Shaping a minibinder against a bacterial NTF2 family protein

The site on this bacterial protein, a member of the nuclear transport factor 2 family, poses a mixed chemical problem. Greasy helical side chains lie near charged groups of both signs and a strand with backbone available for hydrogen bonding. A binder has to cover the greasy parts without leaving polar groups buried and unpaired.

The target sequence: MQRLIPLLLVVFMTACAGTSPHNTTQTQSSGGKNTPSYVVTKFLDAFVKNDFGTAFKYIHSNATDRQGYVSRMKNLVEQSNNRITNFNLMGTRIIGDIAYAIVELEIQETLSGGNTNIRYTKNQYELTTFDGKWKIVKDHGCVENCTDKKG

The starting minibinder, 72 residues long: DEEREEEKEKLFEKLRKALKEGDFRSFFGVGESVVRKLLESRDPADLRLAAIYLFAAGLITDEMYKEAMKEF

Co-folded model of the target and the binder:
Amino acid sequence: MQRLIPLLLVVFMTACAGTSPHNTTQTQSSGGKNTPSYVVTKFLDAFVKNDFGTAFKYIHSNATDRQGYVSRMKNLVEQSNNRITNFNLMGTRIIGDIAYAIVELEIQETLSGGNTNIRYTKNQYELTTFDGKWKIVKDHGCVENCTDKKG
Amino acid sequence: DEEREEEKEKLFEKLRKALKEGDFRSFFGVGESVVRKLLESRDPADLRLAAIYLFAAGLITDEMYKEAMKEF
């Protein structure tokens, strides 16, 4: 049973966008800092620092409010013995109001006995706009170096 | 006792249902298939770990999470 995120949905009938005759590109929003790459970078900068309140600014979630997100992410890090310790943004792709970012994550696991293990995964994030602001809406998970084992 | 075992099995079924019906979001490279394997285990530690990821994804309530984290 596959729960693969339907990547094809991001390639909607782009025909829904009637061609605009204006010379203006829609890739620039106010401030330049509102780009998919900036948003993913700020999200992961905060997540690496376990600053989940700040990280919440860069996501859109129907599942929790800010306090709920902070509580759940803190619990995740503490209970899974995993945390993100570094990242490398590999690239982004923008298709209308949807964007994808490929990020290599450095993940530290604390083992029983106190030793640590470092692993790397490449994850794909999906972003869309809300009132012209990019937000992360989904972590599609590992696209390379995936594991079938628990955390 | 036997009521505790029945309650635990009902909880596993609720977590499997949440995973099946929800839109699971991965964390640390741990995706739906890993969580599903954890829920097929009979080890209570695997139930707790699955609950940790399901809770992080927002697929289970605080109450379900607390129940999964109990020692049986």
């Amino acid at each position: 049973m596959q729960r693969l995120i339907p990547l094809l949905l991001v390639v909607f009938m782009t025909a829904c966008a009637g061609t605009s005759p204006h010379n203006t590109t829609q890739t620039q929003s106010s401030g330049g800092k509102n780009t998919p790459s900036y948003v993913v970078t700020k999200f992961l900068d905060a997540f690496v620092k376990n600053d989940f309140g700040t990280a919440f600014k860069y996501i859109h979630s129907n599942a929790t409010d800010r306090q709920g997100y902070v509580s759940r992410m803190k619990n995740l890090v503490e209970q899974s013995n995993n945390r993100i310790t570094n990242f490398n943004l590999m690239g982004t792709r923008i298709i209308g109001d949807i964007a994808y970012a490929i990020v290599e994550l450095e993940i530290q696991e604390t083992l029983s006995g106190g030793n640590t293990n470092i692993r790397y995964t490449k994850n794909q994030y999906e972003l869309t706009t809300f009132d012209g602001k990019w937000k992360i809406v989904k972590d599609h998970g590992c696209v390379e170096n995936c594991t079938d084992k628990k955390g | 006792d036997e009521e505790r075992e029945e309650e635990k099995e009902k909880l596993f079924e609720k977590l499997r249902k949440a995973l099946k019906e929800g839109d699971f979001r991965s964390f640390f490279g741990v995706g739906e298939s890993v969580v599903r394997k954890l829920l097929e285990s009979r080890d209570p530690a695997d139930l707790r770990l699955a609950a940790i990821y399901l809770f992080a994804a927002g697929l289970i309530t605080d109450e379900m999470y607390k129940e999964a984290m109990k020692e049986f």

Every structure and outcome here comes from computation, not from a binding measurement. Each variant carries a pair of binder mutations and is compared with the current lead, initially the starting design.

1. Say we engineer Lys37 to Gln and Tyr65 to His. Lys37 forms a salt bridge with the target's Asp148, while Tyr65 packs against and hydrogen-bonds to its Asn75. Gain, loss, or no real change in predicted binding? A large loss. The variant has no reliable docked structure. Gln gives up the positive charge and His has a shorter reach than Tyr, so either could be responsible.

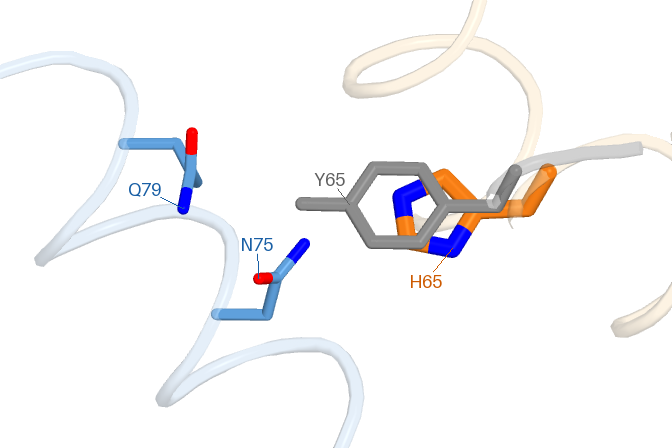
Tyr65 to His near Asn75 and Gln79, with the old side chain gray, the new one orange and target residues blue. Here and below, any dashes link polar atoms that lie close in one sampled model; some don't hold up in repeat predictions, and the text doesn't count them.

2. Is Phe24 to Pro with Phe27 to Tyr neutral for predicted binding? In this binder loop, Phe24 grazes the target's Lys138 and Phe27 rests on its Met73 and Leu76. No, the pair is strongly detrimental, and its placement is uncertain. Proline may distort the loop, or the added hydroxyl may sit poorly among greasy neighbors.

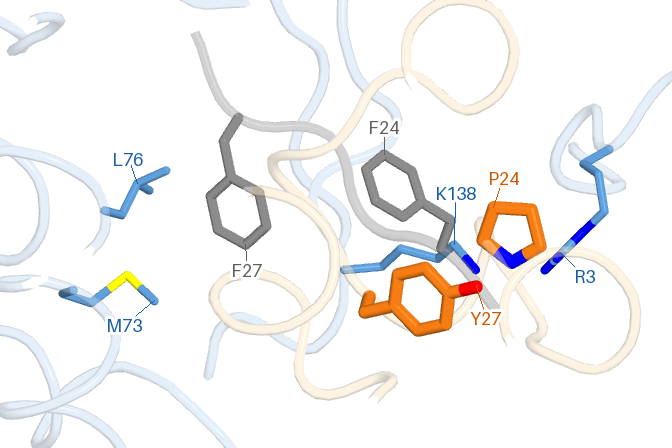
Phe24 to Pro and Phe27 to Tyr, overlaid on the earlier pose near target Met73, Leu76 and Lys138.

3. Asp23 forms a salt bridge with the target's Lys138, and Phe27 covers its Met73 and Leu76. With Asp23 to Tyr and Phe27 to Ile, would predicted binding suffer? Yes, it would. Ile27 keeps those greasy contacts, but Tyr23 finds no steady partner. The binder's Ser26 loses its hydrogen bond to target Gly141, and its Phe28 trades target Ile107 for Phe47. The missing salt bridge is a plausible cost.

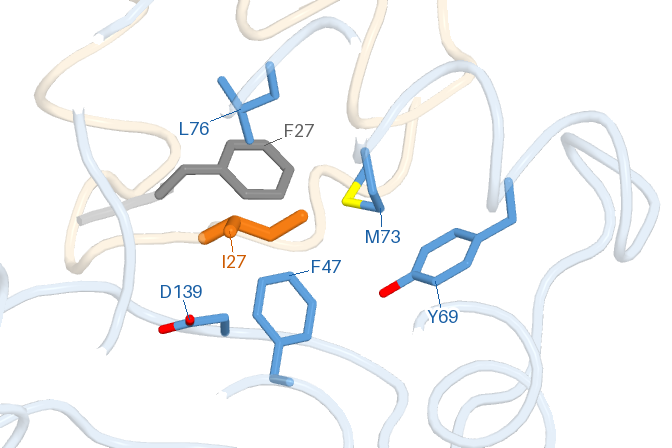
Phe27 to Ile among target Phe47, Met73 and Leu76.

4. Would Phe28 to Tyr with Ile52 to Ala mature the predicted affinity? Phe28 nestles among the target's Leu76, Asn82, Arg83, Ile84 and Ile107, with a backbone hydrogen bond to Arg119. Ile52, on the binder's third helix, meets target Leu76 and Gln79. No, predicted affinity erodes sharply, and no convincing complex emerges. Ala removes hydrophobic bulk, while the hydroxyl of Tyr may be hard to accommodate.

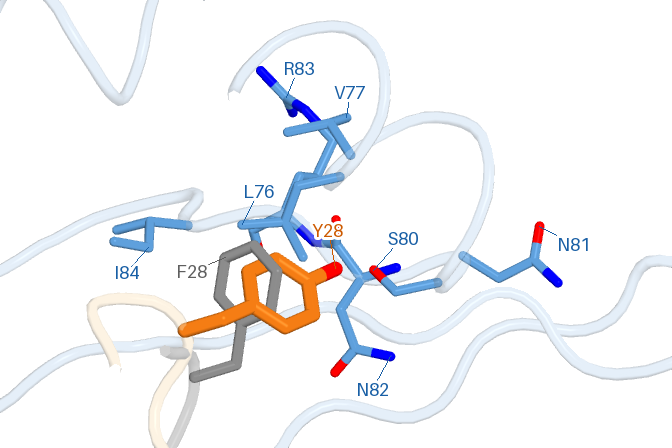
Phe28 to Tyr, overlaid on the earlier pose near target Leu76, Asn82 and Ile84.

5. Suppose we make Arg25 to Asn and Phe27 to Gln. Arg25 hydrogen-bonds to the backbone of the target's Val137, and Phe27 lies against its Met73 and Leu76. Does predicted binding rise, fall or stay put? No real change, so the lead stays. Asn25 packs against target Lys138 and bonds to the Asp139 backbone, while Gln27 makes only glancing contacts. The binder's Phe28 and Val34 let go of target Ile107 and Asp148, respectively. New strand contacts may offset the lost packing.

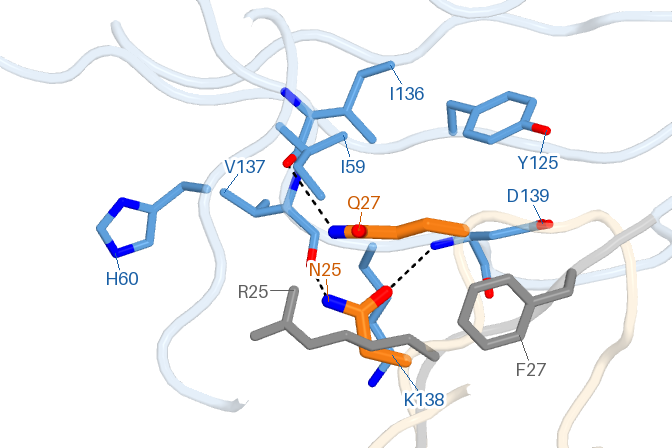
Arg25 to Asn and Phe27 to Gln near target Val137, Lys138 and Asp139, with the old binder overlaid on the new pose.

6. Glu32 has no steady target contact, and Ile60 only brushes the target's Arg72. Is Glu32 to Arg with Ile60 to Val a neutral change in the model? No, it is very detrimental, leaving no trustworthy pose. Such sparse contacts do not explain the result.

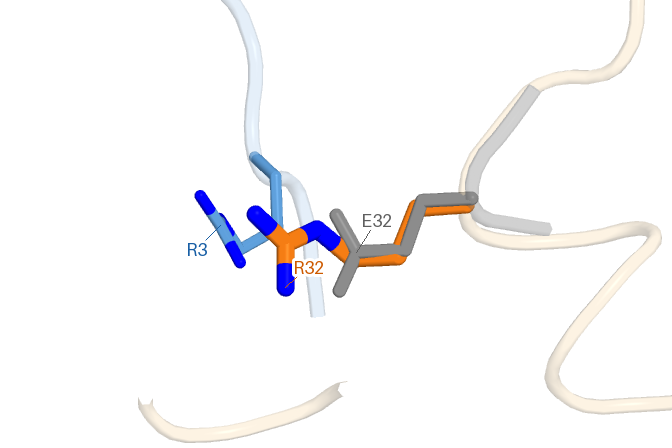
Glu32 to Arg, overlaid on the earlier pose near target Arg3.

7. Val34 touches the target's Asp148, while Phe55 lies against its Arg72 and also hydrogen-bonds to it through the backbone. Would predicted binding suffer from Val34 to Ile and Phe55 to Gln? Yes, badly, and the binder cannot be placed with confidence. Arginine packs well against aromatic rings, so losing the ring is a likely cost, though the bulkier Ile may contribute.

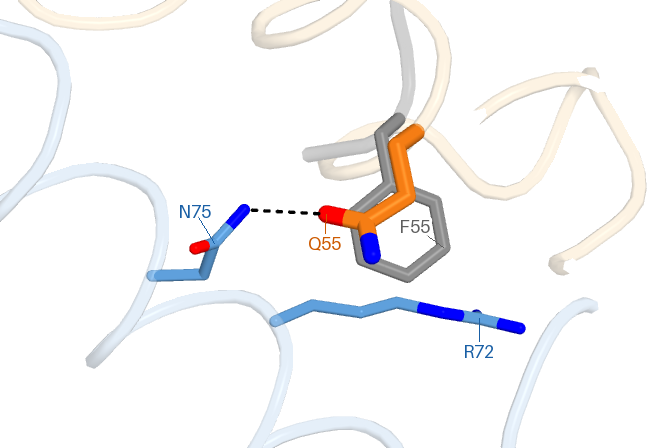
Phe55 to Gln beside target Arg72 and Asn75.

8. Would Phe28 to Leu with Leu38 to Phe count as affinity-maturing? Phe28 occupies the patch around the target's Leu76 and Ile84, and Leu38 has no steady partner. No, predicted affinity erodes, and the pose is uncertain. Leu is greasy but lacks a broad, flat face, suggesting that shape may matter at position 28. The effect of Phe38 cannot be separated out.

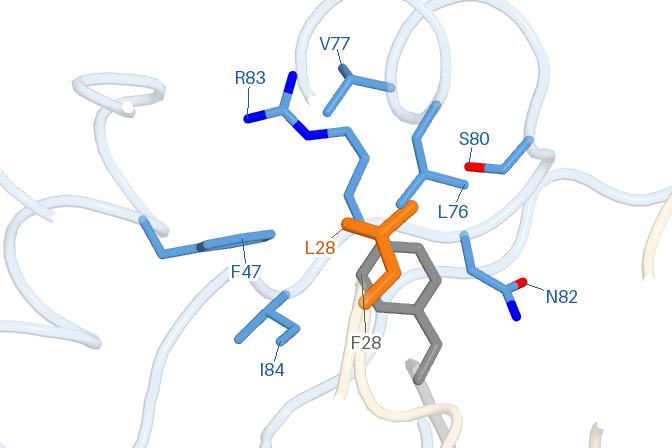
Phe28 to Leu among target Phe47, Leu76 and Ile84.

9. Say we introduce Leu19 to Phe and Glu32 to Asp, in the binder's first and second helices, where neither original residue steadily touches the target. Gain, loss, or no real change? A predicted loss. The replacements make no steady contact either, but the binder's Ser26 loses its hydrogen bond to target Asp139. The helices may be influencing the loop between them.

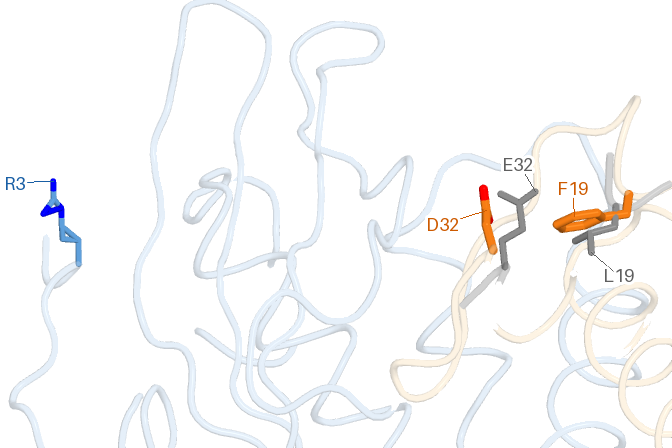
Leu19 to Phe and Glu32 to Asp, with target Arg3.

10. Is Phe55 to Leu with Ala57 to Val neutral for predicted binding? Phe55 leans on the target's Arg72, and Ala57 just reaches its Ala63. No, it is heavily detrimental, with no dependable docking. Position 55 again loses its ring, and the branched Val may also suit the helix less well than Ala.

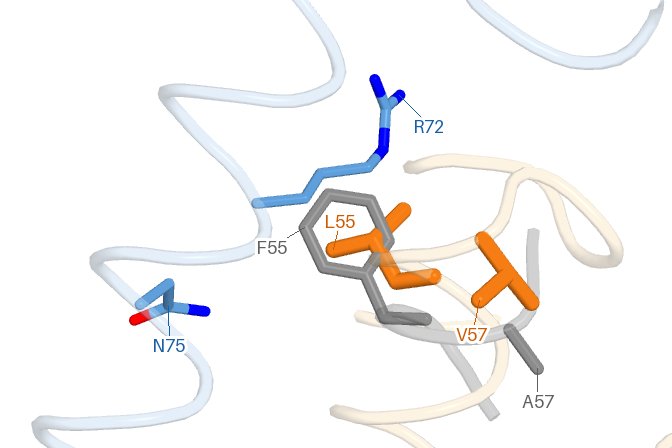
Phe55 to Leu and Ala57 to Val near target Arg72 and Asn75.

11. Phe24 makes light contact with the target's Lys138, and Glu32 has no lasting partner. If we make Phe24 to Leu and Glu32 to Gln, would predicted binding suffer? Yes, severely, and the complex is unresolved. The contacts offer little explanation, although Phe24 might support the loop from within the binder.

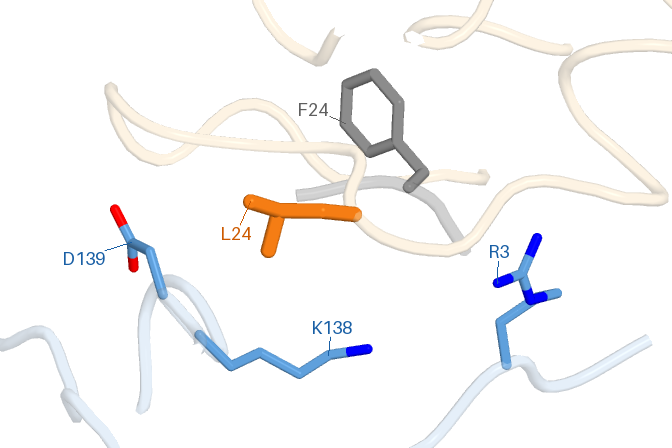
Phe24 to Leu, overlaid on the earlier pose near target Lys138 and Asp139.

12. Would Phe28 to Asp with Leu49 to Glu improve the modelled affinity? Phe28 packs against the target's Leu76, Ile84 and Ile107, while Leu49 makes no steady contact. No, it erodes it greatly, and no reliable pose is found. Stripping water from a carboxylate on a greasy patch is probably costly, and Glu49 could disturb the binder's own packing.

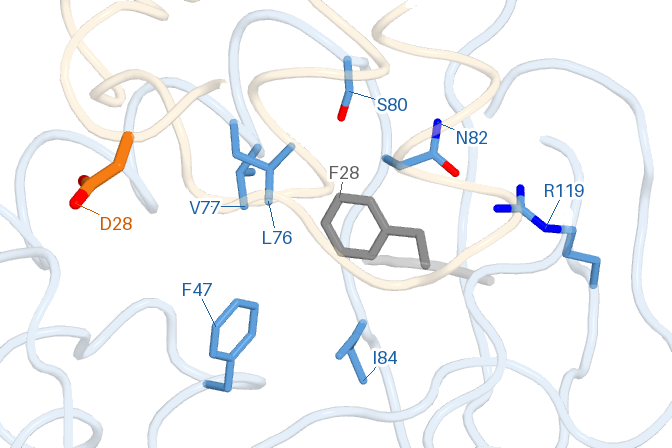
Phe28 to Asp, overlaid on the earlier pose near target Leu76, Ile84 and Arg119.

13. Now take Gly29 to Met and Tyr53 to Leu. Gly29 skims the target's Ile107, Thr121, Asn123 and Cys142, and Tyr53 packs against its Leu76. Which way does predicted binding move? Far down, with the binder's position left in doubt. There may be no room for a side chain at position 29, or Leu may cover the target less well than Tyr.

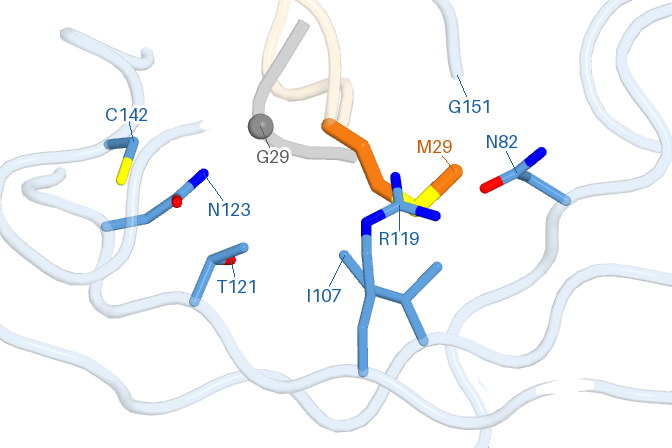
Gly29 to Met, overlaid on the earlier pose near target Ile107, Thr121, Asn123 and Cys142.

14. Phe28 sits by the target's Leu76 and Ile84, and Phe55 by its Arg72. Is Phe28 to Tyr with Phe55 to Leu a neutral change? No, it is predicted to be strongly detrimental and gives no credible complex. Each mutation has already appeared in a losing pair, which casts suspicion on both without isolating either.

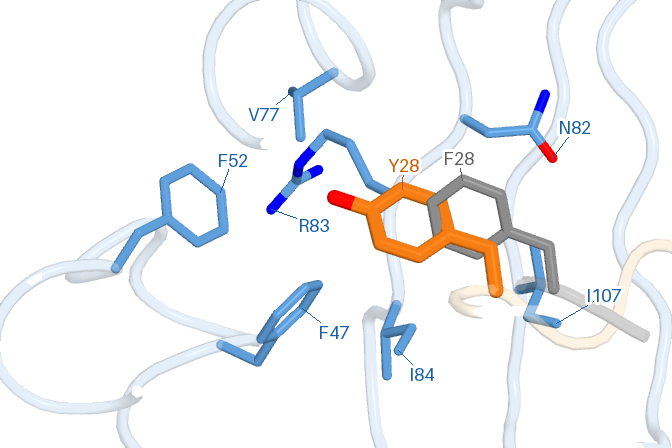
Phe28 to Tyr near target Phe47, Ile84 and Ile107.

15. Ile52 and Ala56, a helical turn apart, both touch the target's Leu76, and Ile52 also meets its Gln79. Would predicted binding suffer from Ile52 to Glu and Ala56 to Gly? Yes, greatly, and no firm pose remains. Both mutations remove hydrophobic cover from that leucine, and glycine may also loosen the helix.

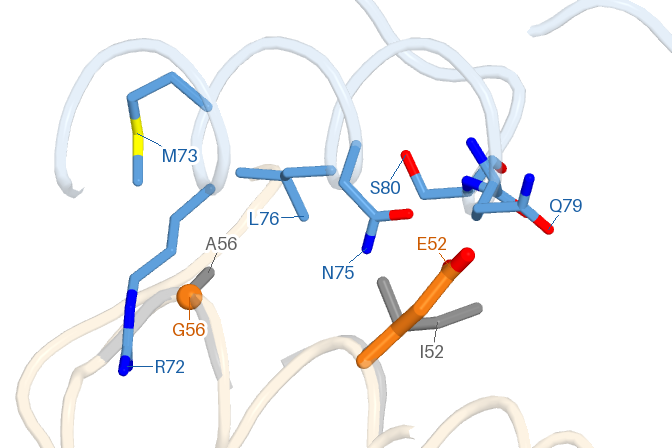
Ile52 to Glu and Ala56 to Gly, overlaid on the earlier pose near target Leu76 and Gln79.

16. Would Asp23 to Gln with Ile60 to Asp be affinity-maturing? Asp23 pairs with the target's Lys138, and Ile60 lightly touches its Arg72. No, predicted affinity falls steeply, and the docking is unreliable. Gln, like Tyr earlier, cannot form the salt bridge, though a charge in place of Ile60 may carry its own cost.

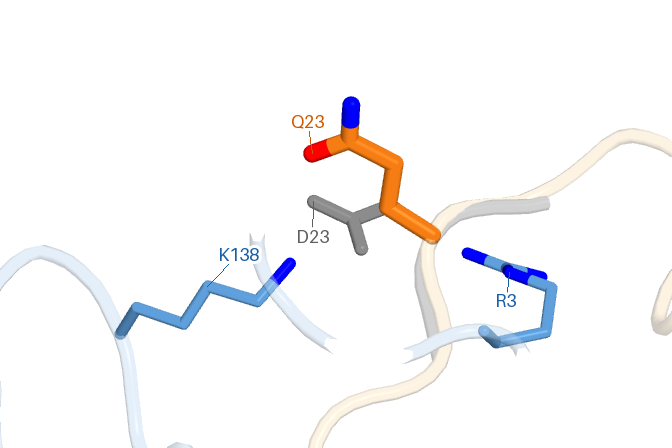
Asp23 to Gln, overlaid on the earlier pose near target Arg3 and Lys138.

17. Say we engineer Arg25 to Asn and Phe55 to Tyr. Arg25 bonds to the backbone of the target's Val137, and Phe55 packs against and backbone-bonds to its Arg72. Gain, loss, or no real change in predicted binding? A gain, and this variant becomes the current lead. Asn25 bonds to the backbone of target Val137 and Asp139 and packs against Lys138. Tyr55 keeps the hold on target Arg72 and adds packing with Asn75. The pose shifts too: the binder's Phe27 leaves target Met73 and Leu76 for Ile59 and Ile136, its Phe24 gains a backbone bond to target Lys138, and its Ser26 releases target Gly141. A closer fit to the strand and broader aromatic contact may both help. Asn25 also appeared in the neutral fifth variant, but with a different partner, so neither mutation earns sole credit.

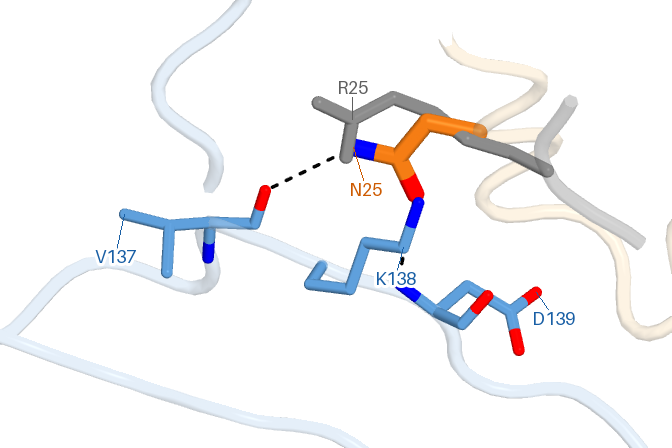
Arg25 to Asn beside target Val137, Lys138 and Asp139.

18. In the new lead, Phe28 packs against the target's Phe47, Met73 and Leu76 and backbone-bonds to its Asp139, while Asp62 forms a salt bridge with its Arg72. Is Phe28 to Asp with Asp62 to Asn neutral for predicted binding? No, it is detrimental. Asp28 keeps the backbone bond and the Leu76 contact but brings its negative charge close to target Asp139. Asn62 has no steady partner. The binder's Ser26 and Phe27 lose hydrogen bonds to target Asp139, as does its Ile60 to target Arg72. Repulsion, reduced packing and the lost salt bridge could all contribute.

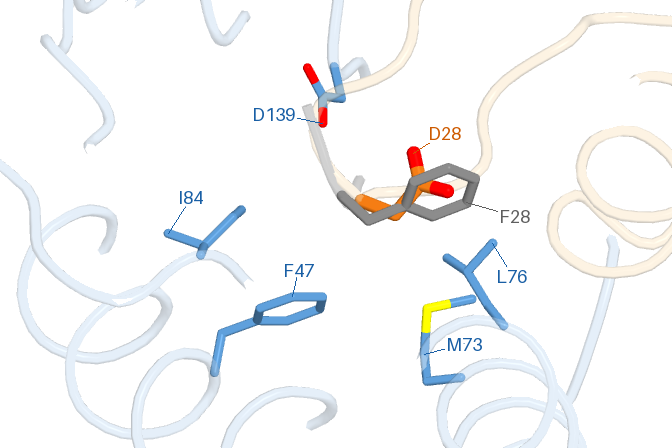
Phe28 to Asp among target Phe47, Met73, Leu76 and Asp139.

19. Neither Lys14, in the binder's first helix, nor Thr61, in a loop, steadily touches the target. With Lys14 to Phe and Thr61 to Ser, would predicted binding suffer? No, it would actually improve, and both mutations are kept. The new residues also lack steady contacts, although the binder's Val34 now packs against target Lys150. The effect is presumably indirect, and the contacts do not reveal its cause.

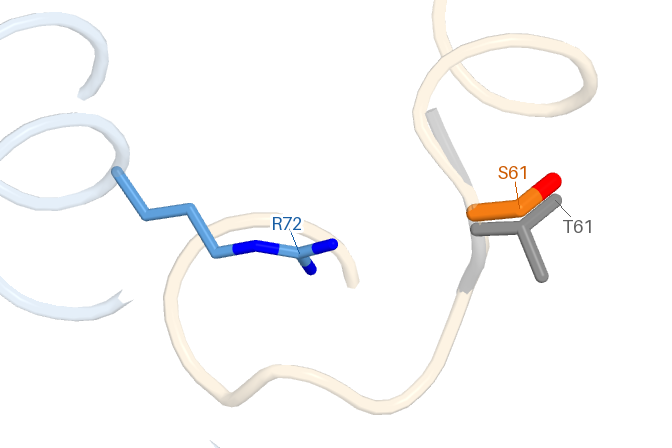
Thr61 to Ser near target Arg72.

That variant is the best overall, carrying Lys14 to Phe, Arg25 to Asn, Phe55 to Tyr and Thr61 to Ser. Its interface is modelled with confidence, and it is predicted to bind far better than the starting design.

The final sequence: DEEREEEKEKLFEFLRKALKEGDFNSFFGVGESVVRKLLESRDPADLRLAAIYLYAAGLISDEMYKEAMKEF

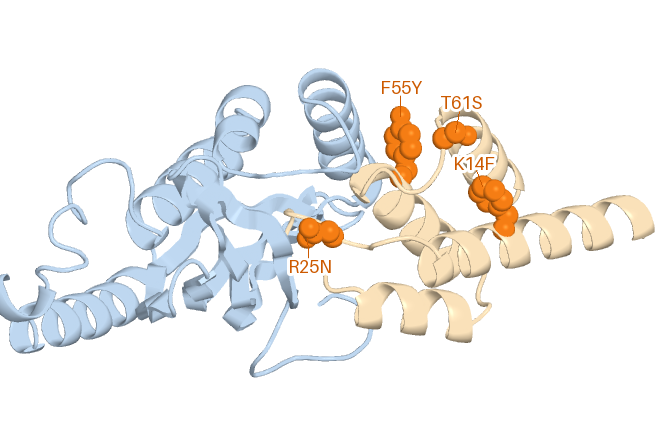
The final complex, with the target pale blue, the binder pale orange and the side chains changed from the start as orange spheres.

So what does this target want? The predictions favor a binder loop that follows the target strand from Val137 to Asp139. Binder Asp23 supplies a negative charge for target Lys138, Asn25 and Ser26 offer small hydrogen-bonding groups, and Gly29 bonds through its backbone to target Asn123 and Asp139. Binder Phe28 presents a plain aromatic ring to target Phe47, Met73 and Leu76. Its neighbor Phe27 packs by target Ile59 and Ile136, though Gln was tolerated there alongside Asn25.

On the target's helix, the predictions favor hydrophobic cover for Leu76 from binder Ile52, Tyr53 and Ala56. Target Arg72 and Asn75 are met by aromatic binder residues, Tyr55 and Tyr65, with binder Asp62 pairing with the arginine. At the target's tail, Asp148 to Lys150 contact binder Val34, Lys37, Leu38 and Asp46, the last forming a salt bridge with target Lys149.

The predictions disfavor replacing Phe28, especially with an acid, removing the ring at position 55, thinning the cover over target Leu76, and neutralizing the binder's salt bridges. Since every mutation came with a partner, these are patterns across variants, and the contribution of any single residue remains an inference.